Side-chain swaps in a minibinder against YqeC

The target was the selenium-dependent hydroxylase accessory protein YqeC from Bacillota, with this sequence: MEFSKALGVTPGITALIGSGGKTSLQNRLAAELRARGWVILCTTTHIMPPPGLRTLQNASAGEVRRVLETDGAVCVGELGDDGRLHPPVLPIAELVPLADYLIIEADGSKRLPLKAHESFEPVIPPGTARTVCVVGLTGLGRLIAEAVHRPELFAALAHCGADEPATPERVARVLNAEALADIYYLNQADVAGEGAARALAALLERPALWGSIQKGEITC

The starting design was a helical minibinder of 86 residues: QELLSATEQRRQRTYVFEQWKLYKEGEVSKEKMLELLKEYEEQVRYLVKEAEEAAEDDDDDDLEAASAYRMYLKRVKQMLKEVESQ

Here is the predicted structure of the unmutated complex.
Amino acid sequence: MEFSKALGVTPGITALIGSGGKTSLQNRLAAELRARGWVILCTTTHIMPPPGLRTLQNASAGEVRRVLETDGAVCVGELGDDGRLHPPVLPIAELVPLADYLIIEADGSKRLPLKAHESFEPVIPPGTARTVCVVGLTGLGRLIAEAVHRPELFAALAHCGADEPATPERVARVLNAEALADIYYLNQADVAGEGAARALAALLERPALWGSIQKGEITC
Amino acid sequence: QELLSATEQRRQRTYVFEQWKLYKEGEVSKEKMLELLKEYEEQVRYLVKEAEEAAEDDDDDDLEAASAYRMYLKRVKQMLKEVESQ
């Protein structure tokens, strides 16, 4: 089963939020979707550039269109001194009519498996059709202070201390209180165990799938 | 003035830009479009402030968020100016 179909990705903007594998999911979705239409990858924050696509900097709509005609997919953004890709100079609203799918990474996670969101996060483009929240299952059972981006905020939402473990119940309490996504993908179930993935998924108030992006696995 | 939750913010953004498309097609009144854009502008101003205050600790994600909301604020002001000139 394809990730794009399982996650309900449709033409237009899909935003990826959360933690624990957003860039890998972005790349997987682009690979699947370029068989069905033109795909643009970008970010509203900063990401590592995707290794299998041309990255256009300071691009015009015409340049983006020409690369799409040749390659079927393109990454658009501005490479910084830190080696990371930043948002494109061409506004995302102007990218929308150029492609069938825009796959956008919409927040940062400090490369930690779990996170909570400030009031100004995620940075979702207007008109986004679908929002997917990635959850890193490798964070389960670890101390919130060690495994979670914005650990004090997470602990407050979970009604516990940051010196306590990120149990499935606590993670679910945070995700349900935030209510930011249309669907969750619980990543790295192969490492964390399907029992933990199933337990977390059962506590979420919105649809959830689990598996391994790296292994191409999807279970519900 | 109260900042909307992230979920409410997403719904507002979606609705405002859907109504903008209809306004450009003549299906939304000038008065309604101005009201929506002014409400949205107020929320975006709060988001800029919140992200800028968080970015005082030099957090790259917070700086990028502040930059994005400043760009959205500029766009909302352009849309308001367009509607007011009609």

The site on the target consisted mostly of loops. One ran from Ser119 to Thr128 and included Phe120, Glu121, Val123 and Pro126, while others contributed His46, Lys110, Arg150 and Asp182. All structures and binding outcomes described here were computed, and none was measured.

A script chose the swaps, applying each step to the best design so far, called the baseline. The starting design could not be placed on the target with confidence.

Changing Arg13 to Lys, in binder helix 1, was predicted to loosen binding. Neither version had a reliable placement, so contacts could not explain the difference. Arg13 stayed.

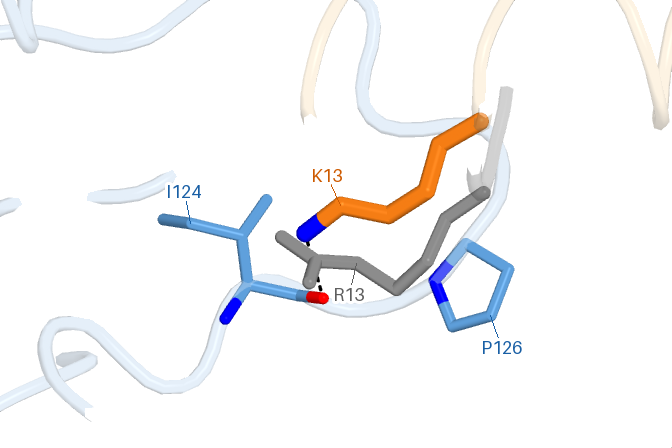
Arg13 to Lys, with the old side chain in gray, the new one in orange, and target Ile124 and Pro126 in blue. These views use one predicted model apiece and draw its polar contacts as dashes; the text follows the consensus of the predictions, so the two can differ.

Asp60 to Glu with Asp61 to Gly rendered the binder less potent in the prediction. Both sat at the start of helix 3, which flexible glycine may have destabilized, but there was still no dependable interface to inspect. The pair was dropped.

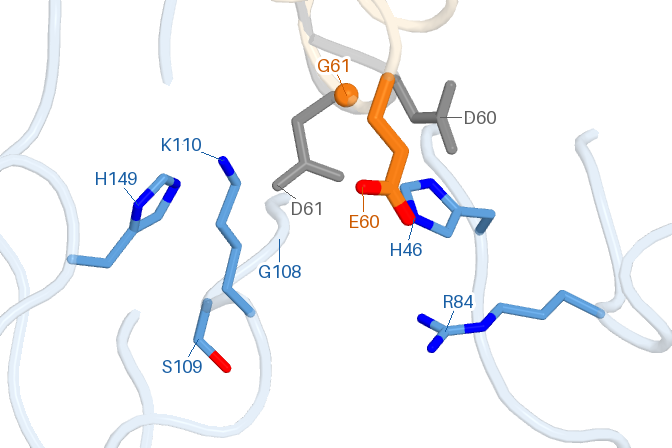
Asp60 to Glu and Asp61 to Gly, with target His46, Lys110 and His149.

The predicted effect of Asp60 to Thr with Tyr69 to Trp was stronger binding. The binder now took up a defined position. In helix 3, Trp69 lay against target Val123 and hydrogen-bonded to the backbone of target Phe120, while Thr60 grazed target His46 and Lys110. An indole offers both a broad nonpolar face and a hydrogen-bond donor, which plausibly suited this loop, although neither swap could be credited alone. Both entered the baseline.

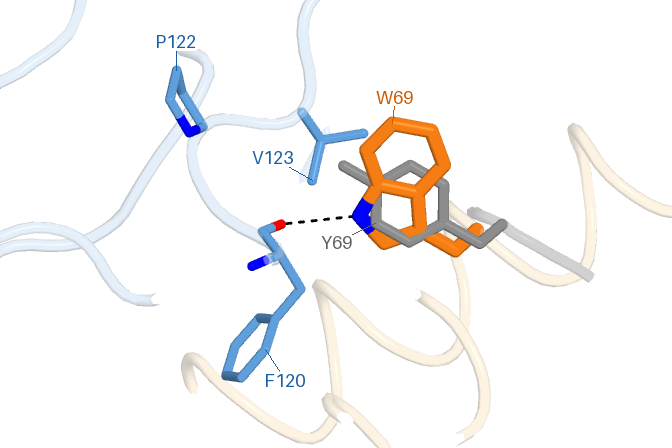
Tyr69 to Trp, with target Phe120, Pro122 and Val123.

With Arg10 to Pro and Tyr72 to Trp, predicted binding went down sharply. Arg10, in helix 1, had formed a salt bridge with target Asp182, despite lying near the positive target Arg206. Tyr72, in helix 3, had rested on target Val123 and Pro126. The variant lost its defined position and was discarded. Proline removed the charge and may have distorted the helix, and tryptophan may have been too bulky.

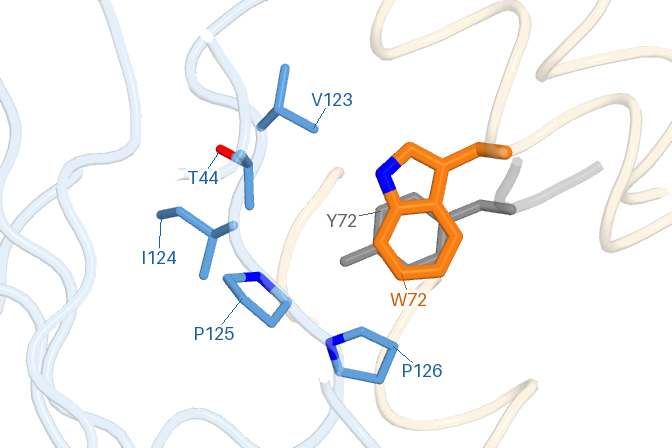
Tyr72 to Trp, with target Thr44, Val123, Pro125 and Pro126.

The computed effect of Thr60 to Val was essentially null. Either side chain only brushed target His46 and Lys110. Valine resembles threonine in shape but lacks the hydroxyl, so that group apparently contributed little. The baseline kept Thr60.

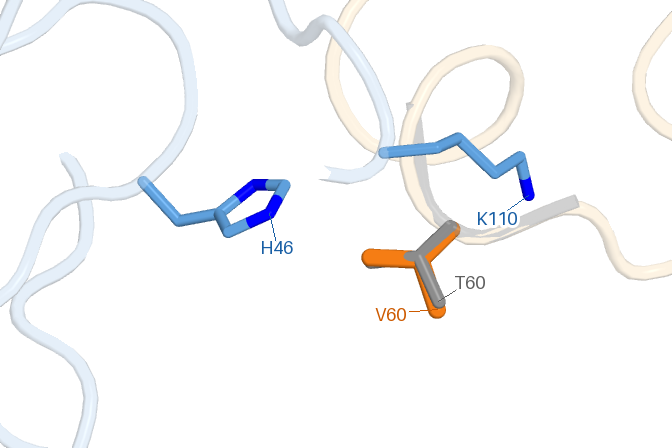
Thr60 to Val, with target His46 and Lys110.

For Phe17 to Leu with Glu64 to Leu, modelled binding was lower. Phe17, in helix 1, had covered target Pro126. Glu64, in helix 3, had lain against target Thr45 and His46 and hydrogen-bonded to target His86. Leucine supplies neither an aromatic face nor a polar tip, and either loss might explain why the variant could no longer be placed reliably. It was set aside.

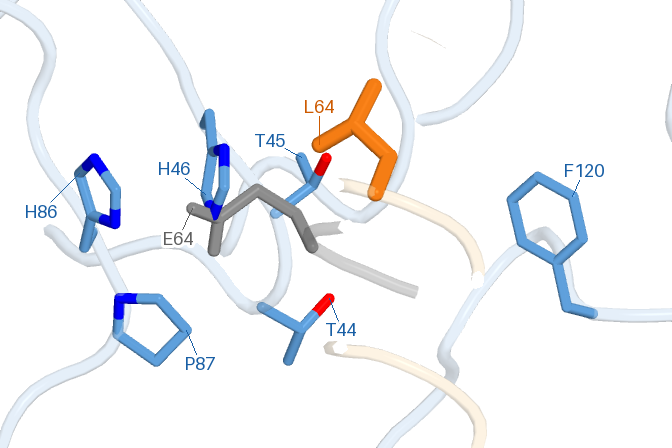
Glu64 to Leu, with target Thr45, His46 and His86.

After Ala6 to Pro and Glu64 to Asp, the binder was expected to hold the target about as tightly as the baseline did. Ala6 had leaned on target Leu180, whereas Pro6 only skimmed that residue and target Glu178. The shorter Asp64 preserved the glutamate's contacts and added a hydrogen bond to target His46, suggesting that either carboxylate could serve. Proline was perhaps tolerated because it came early in helix 1. Neither swap was adopted.

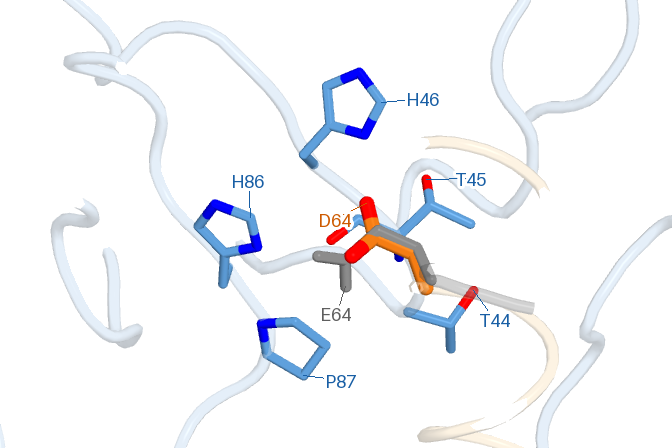
Glu64 to Asp, with target Thr45, His46 and His86.

Gln9 to Arg with Arg75 to Gln made the design a more potent binder in the model. In helix 1, the longer Arg9 turned a faint contact with target Ser119 into a hydrogen bond to its backbone. In helix 3, Gln75 lightly met target Ala93 and Pro126, where arginine had made no lasting contact. Either change could have helped, and both were carried forward.

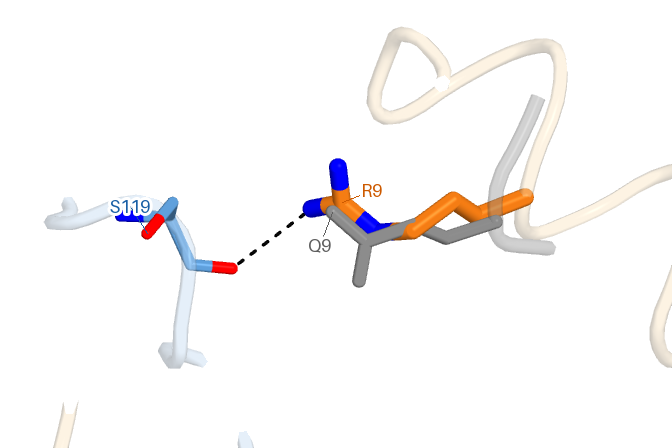
Gln9 to Arg, with target Ser119.

The expected result of Thr7 to Ile with Asp59 to Pro was weaker binding. Ile7, in helix 1, sat more firmly on target Ala179, but Pro59, in the loop before helix 3, gave up a salt bridge to target Lys110. Binder Asp61 also lost its hold on target Gly108 and Lys110, and binder Leu47 left target Phe120. Proline may have reshaped the loop at a cost greater than any gain in packing. The baseline stood.

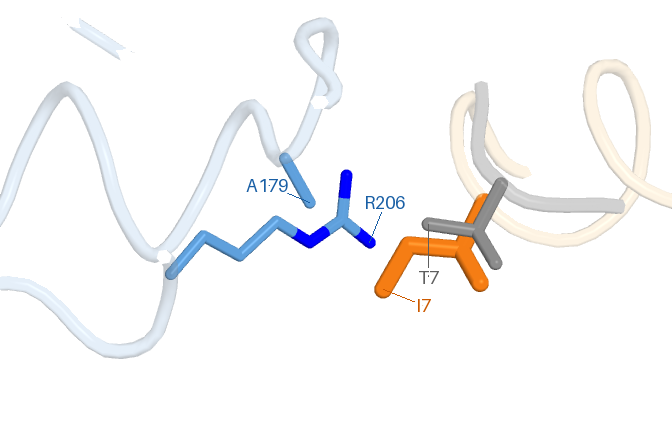
Thr7 to Ile, with target Ala179 and Arg206.

With Phe17 to Met and Tyr40 to Phe, computed binding fell. Met17 touched target Gly127 as well as Pro126, but Phe40, in helix 2, lost the tyrosine's slight contact with that proline. The salt bridge from binder Asp61 to target Lys110 also disappeared. The ring at 17 or the hydroxyl at 40 may have mattered, and both original residues stayed.

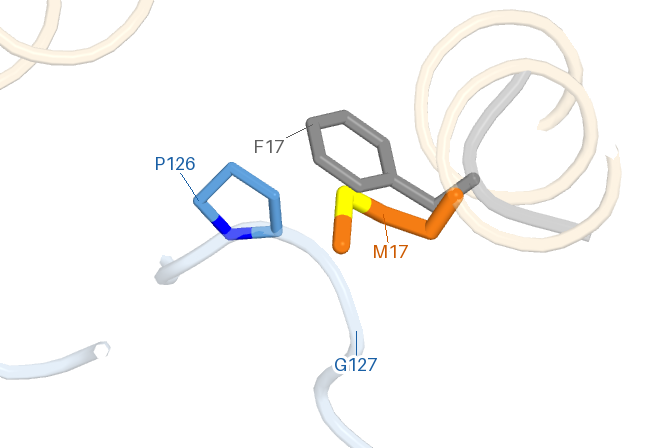
Phe17 to Met, with target Pro126 and Gly127.

The predicted effect of Asp61 to Gly with Val83 to Ala was unfavorable. Asp61 had hydrogen-bonded to target His46, touched target Gly108 and paired with target Lys110, whereas Val83, at the far end of helix 3, had no consistent partner on the target. The variant's placement became uncertain, and it was rejected. Losing the carboxylate was the more direct explanation, though a less stable helix was also possible.

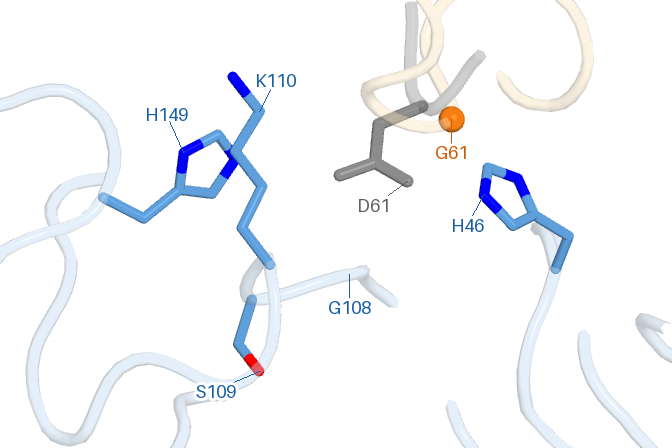
Asp61 to Gly, with target His46, Gly108 and Lys110.

For Leu47 to Ala with Glu50 to His, expected binding was far lower. In helix 2, Leu47 had pressed against target Ser119 and Phe120, and Glu50 had hydrogen-bonded to the same serine. No trustworthy arrangement remained, perhaps because the helix gave up nonpolar bulk and a carboxylate together. The pair was discarded.

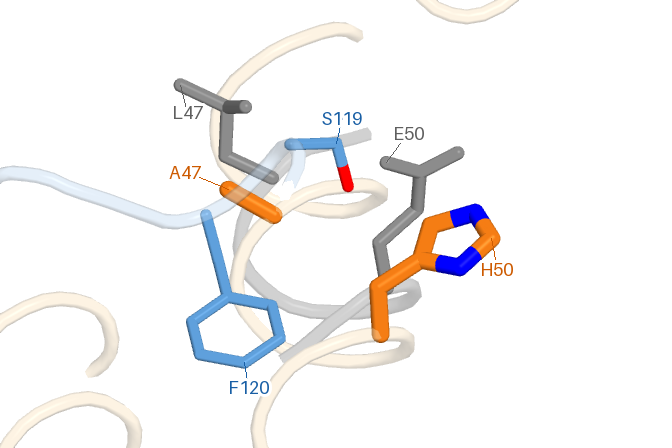
Leu47 to Ala and Glu50 to His, with target Ser119 and Phe120.

Changing Tyr72 to Phe was predicted to tighten binding. The ring kept its contacts with target Val123, Pro125 and Pro126 and also reached target Thr44 and Ile92. Binder Phe17 gained target Gly127, and binder Gln75 settled against target Ala93 and Pro126, although binder Asp61 and Glu64 lost some contacts. As a lone swap, this one earned the credit: removing the hydroxyl probably let the ring fit more snugly into a largely nonpolar patch. Phe72 joined the baseline.

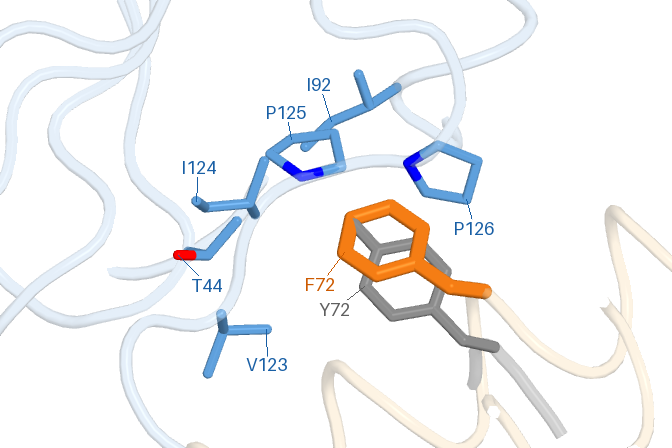
Tyr72 to Phe, with target Thr44, Ile92, Val123, Pro125 and Pro126.

Asp59 to Glu with Trp69 to Tyr left the binder less potent in the prediction. Glu59 formed a salt bridge with target Lys110, and Tyr69 hydrogen-bonded to the backbone of target Phe120 and Pro122. Despite these and other gains, binder Ala68 parted from target Val123, and binder Phe72 shifted from target Thr44 and Ile92 toward Ile124. The new polar bonds apparently did not repay the disturbed packing, and neither swap was kept.

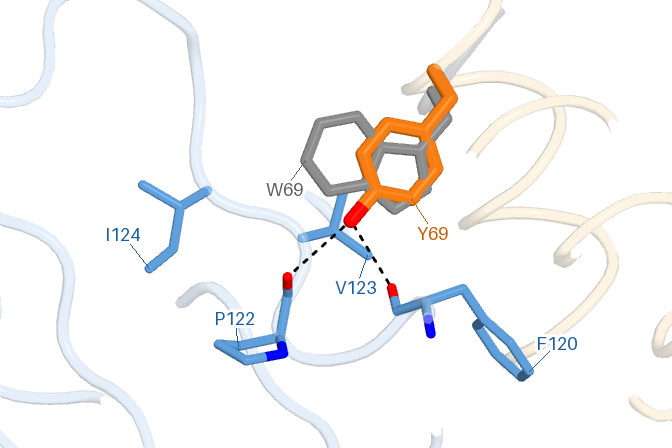
Trp69 to Tyr, with target Phe120, Pro122, Val123 and Ile124.

The modelled effect of Gln12 to Leu with Asp62 to Ala was much stronger binding. In helix 3, Asp62 had formed a salt bridge with target Arg150, but had also lain against target Phe120 and near the negative target Glu121. Ala62 kept the ring contact without the charge. Binder Asp59 now paired with target Arg150, and binder Asp61 hydrogen-bonded to target His149, though it also approached target Glu121. Alanine probably suited the aromatic neighbor better. Position 12, in helix 1, made no persistent target contact in either form, but leucine may have steadied the fold. Both swaps were kept.

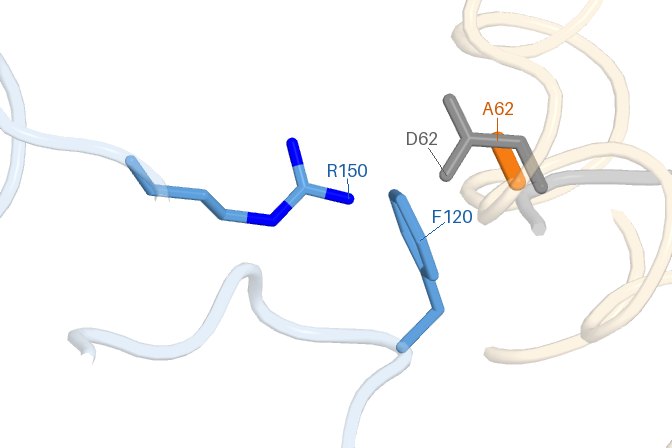
Asp62 to Ala, with target Phe120 and Arg150.

That design was the best overall, with a confidently modelled interface and predicted binding far above the start. It carried Arg9, Leu12, Thr60, Ala62, Trp69, Phe72 and Gln75 as its new residues: QELLSATERRRLRTYVFEQWKLYKEGEVSKEKMLELLKEYEEQVRYLVKEAEEAAEDDDTDALEAASAWRMFLKQVKQMLKEVESQ

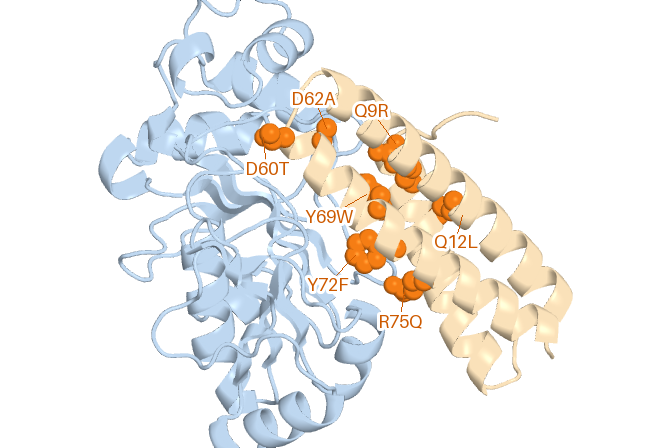
The final complex, with the target in pale blue, the binder in pale orange, and side chains that differ from the start as orange spheres.

Taken together, the predictions favored close nonpolar cover of the target loop from Phe120 to Pro126. The clearest preference was for phenylalanine over tyrosine at binder position 72. On evidence from paired swaps, they also favored Trp69 against target Val123, Phe17 against target Pro126, and a small uncharged residue at 62, which joined binder Ala51, Ala54 and Ala65 around target Phe120. Around this core, they favored matched polar groups: binder Arg9 and Glu50 at target Ser119, binder Arg10 at target Asp182, binder Asp59 and Asp61 toward target Arg150 and Lys110, and either acid at binder position 64 beside target His46.

The changes to avoid, each seen only alongside another swap, included proline at binder position 10 or 59, glycine at 61, leucine at 64, tryptophan at 72, and the joint replacement of Leu47 and Glu50. Extra salt bridges and hydrogen bonds did not ensure better predicted binding when the central packing shifted.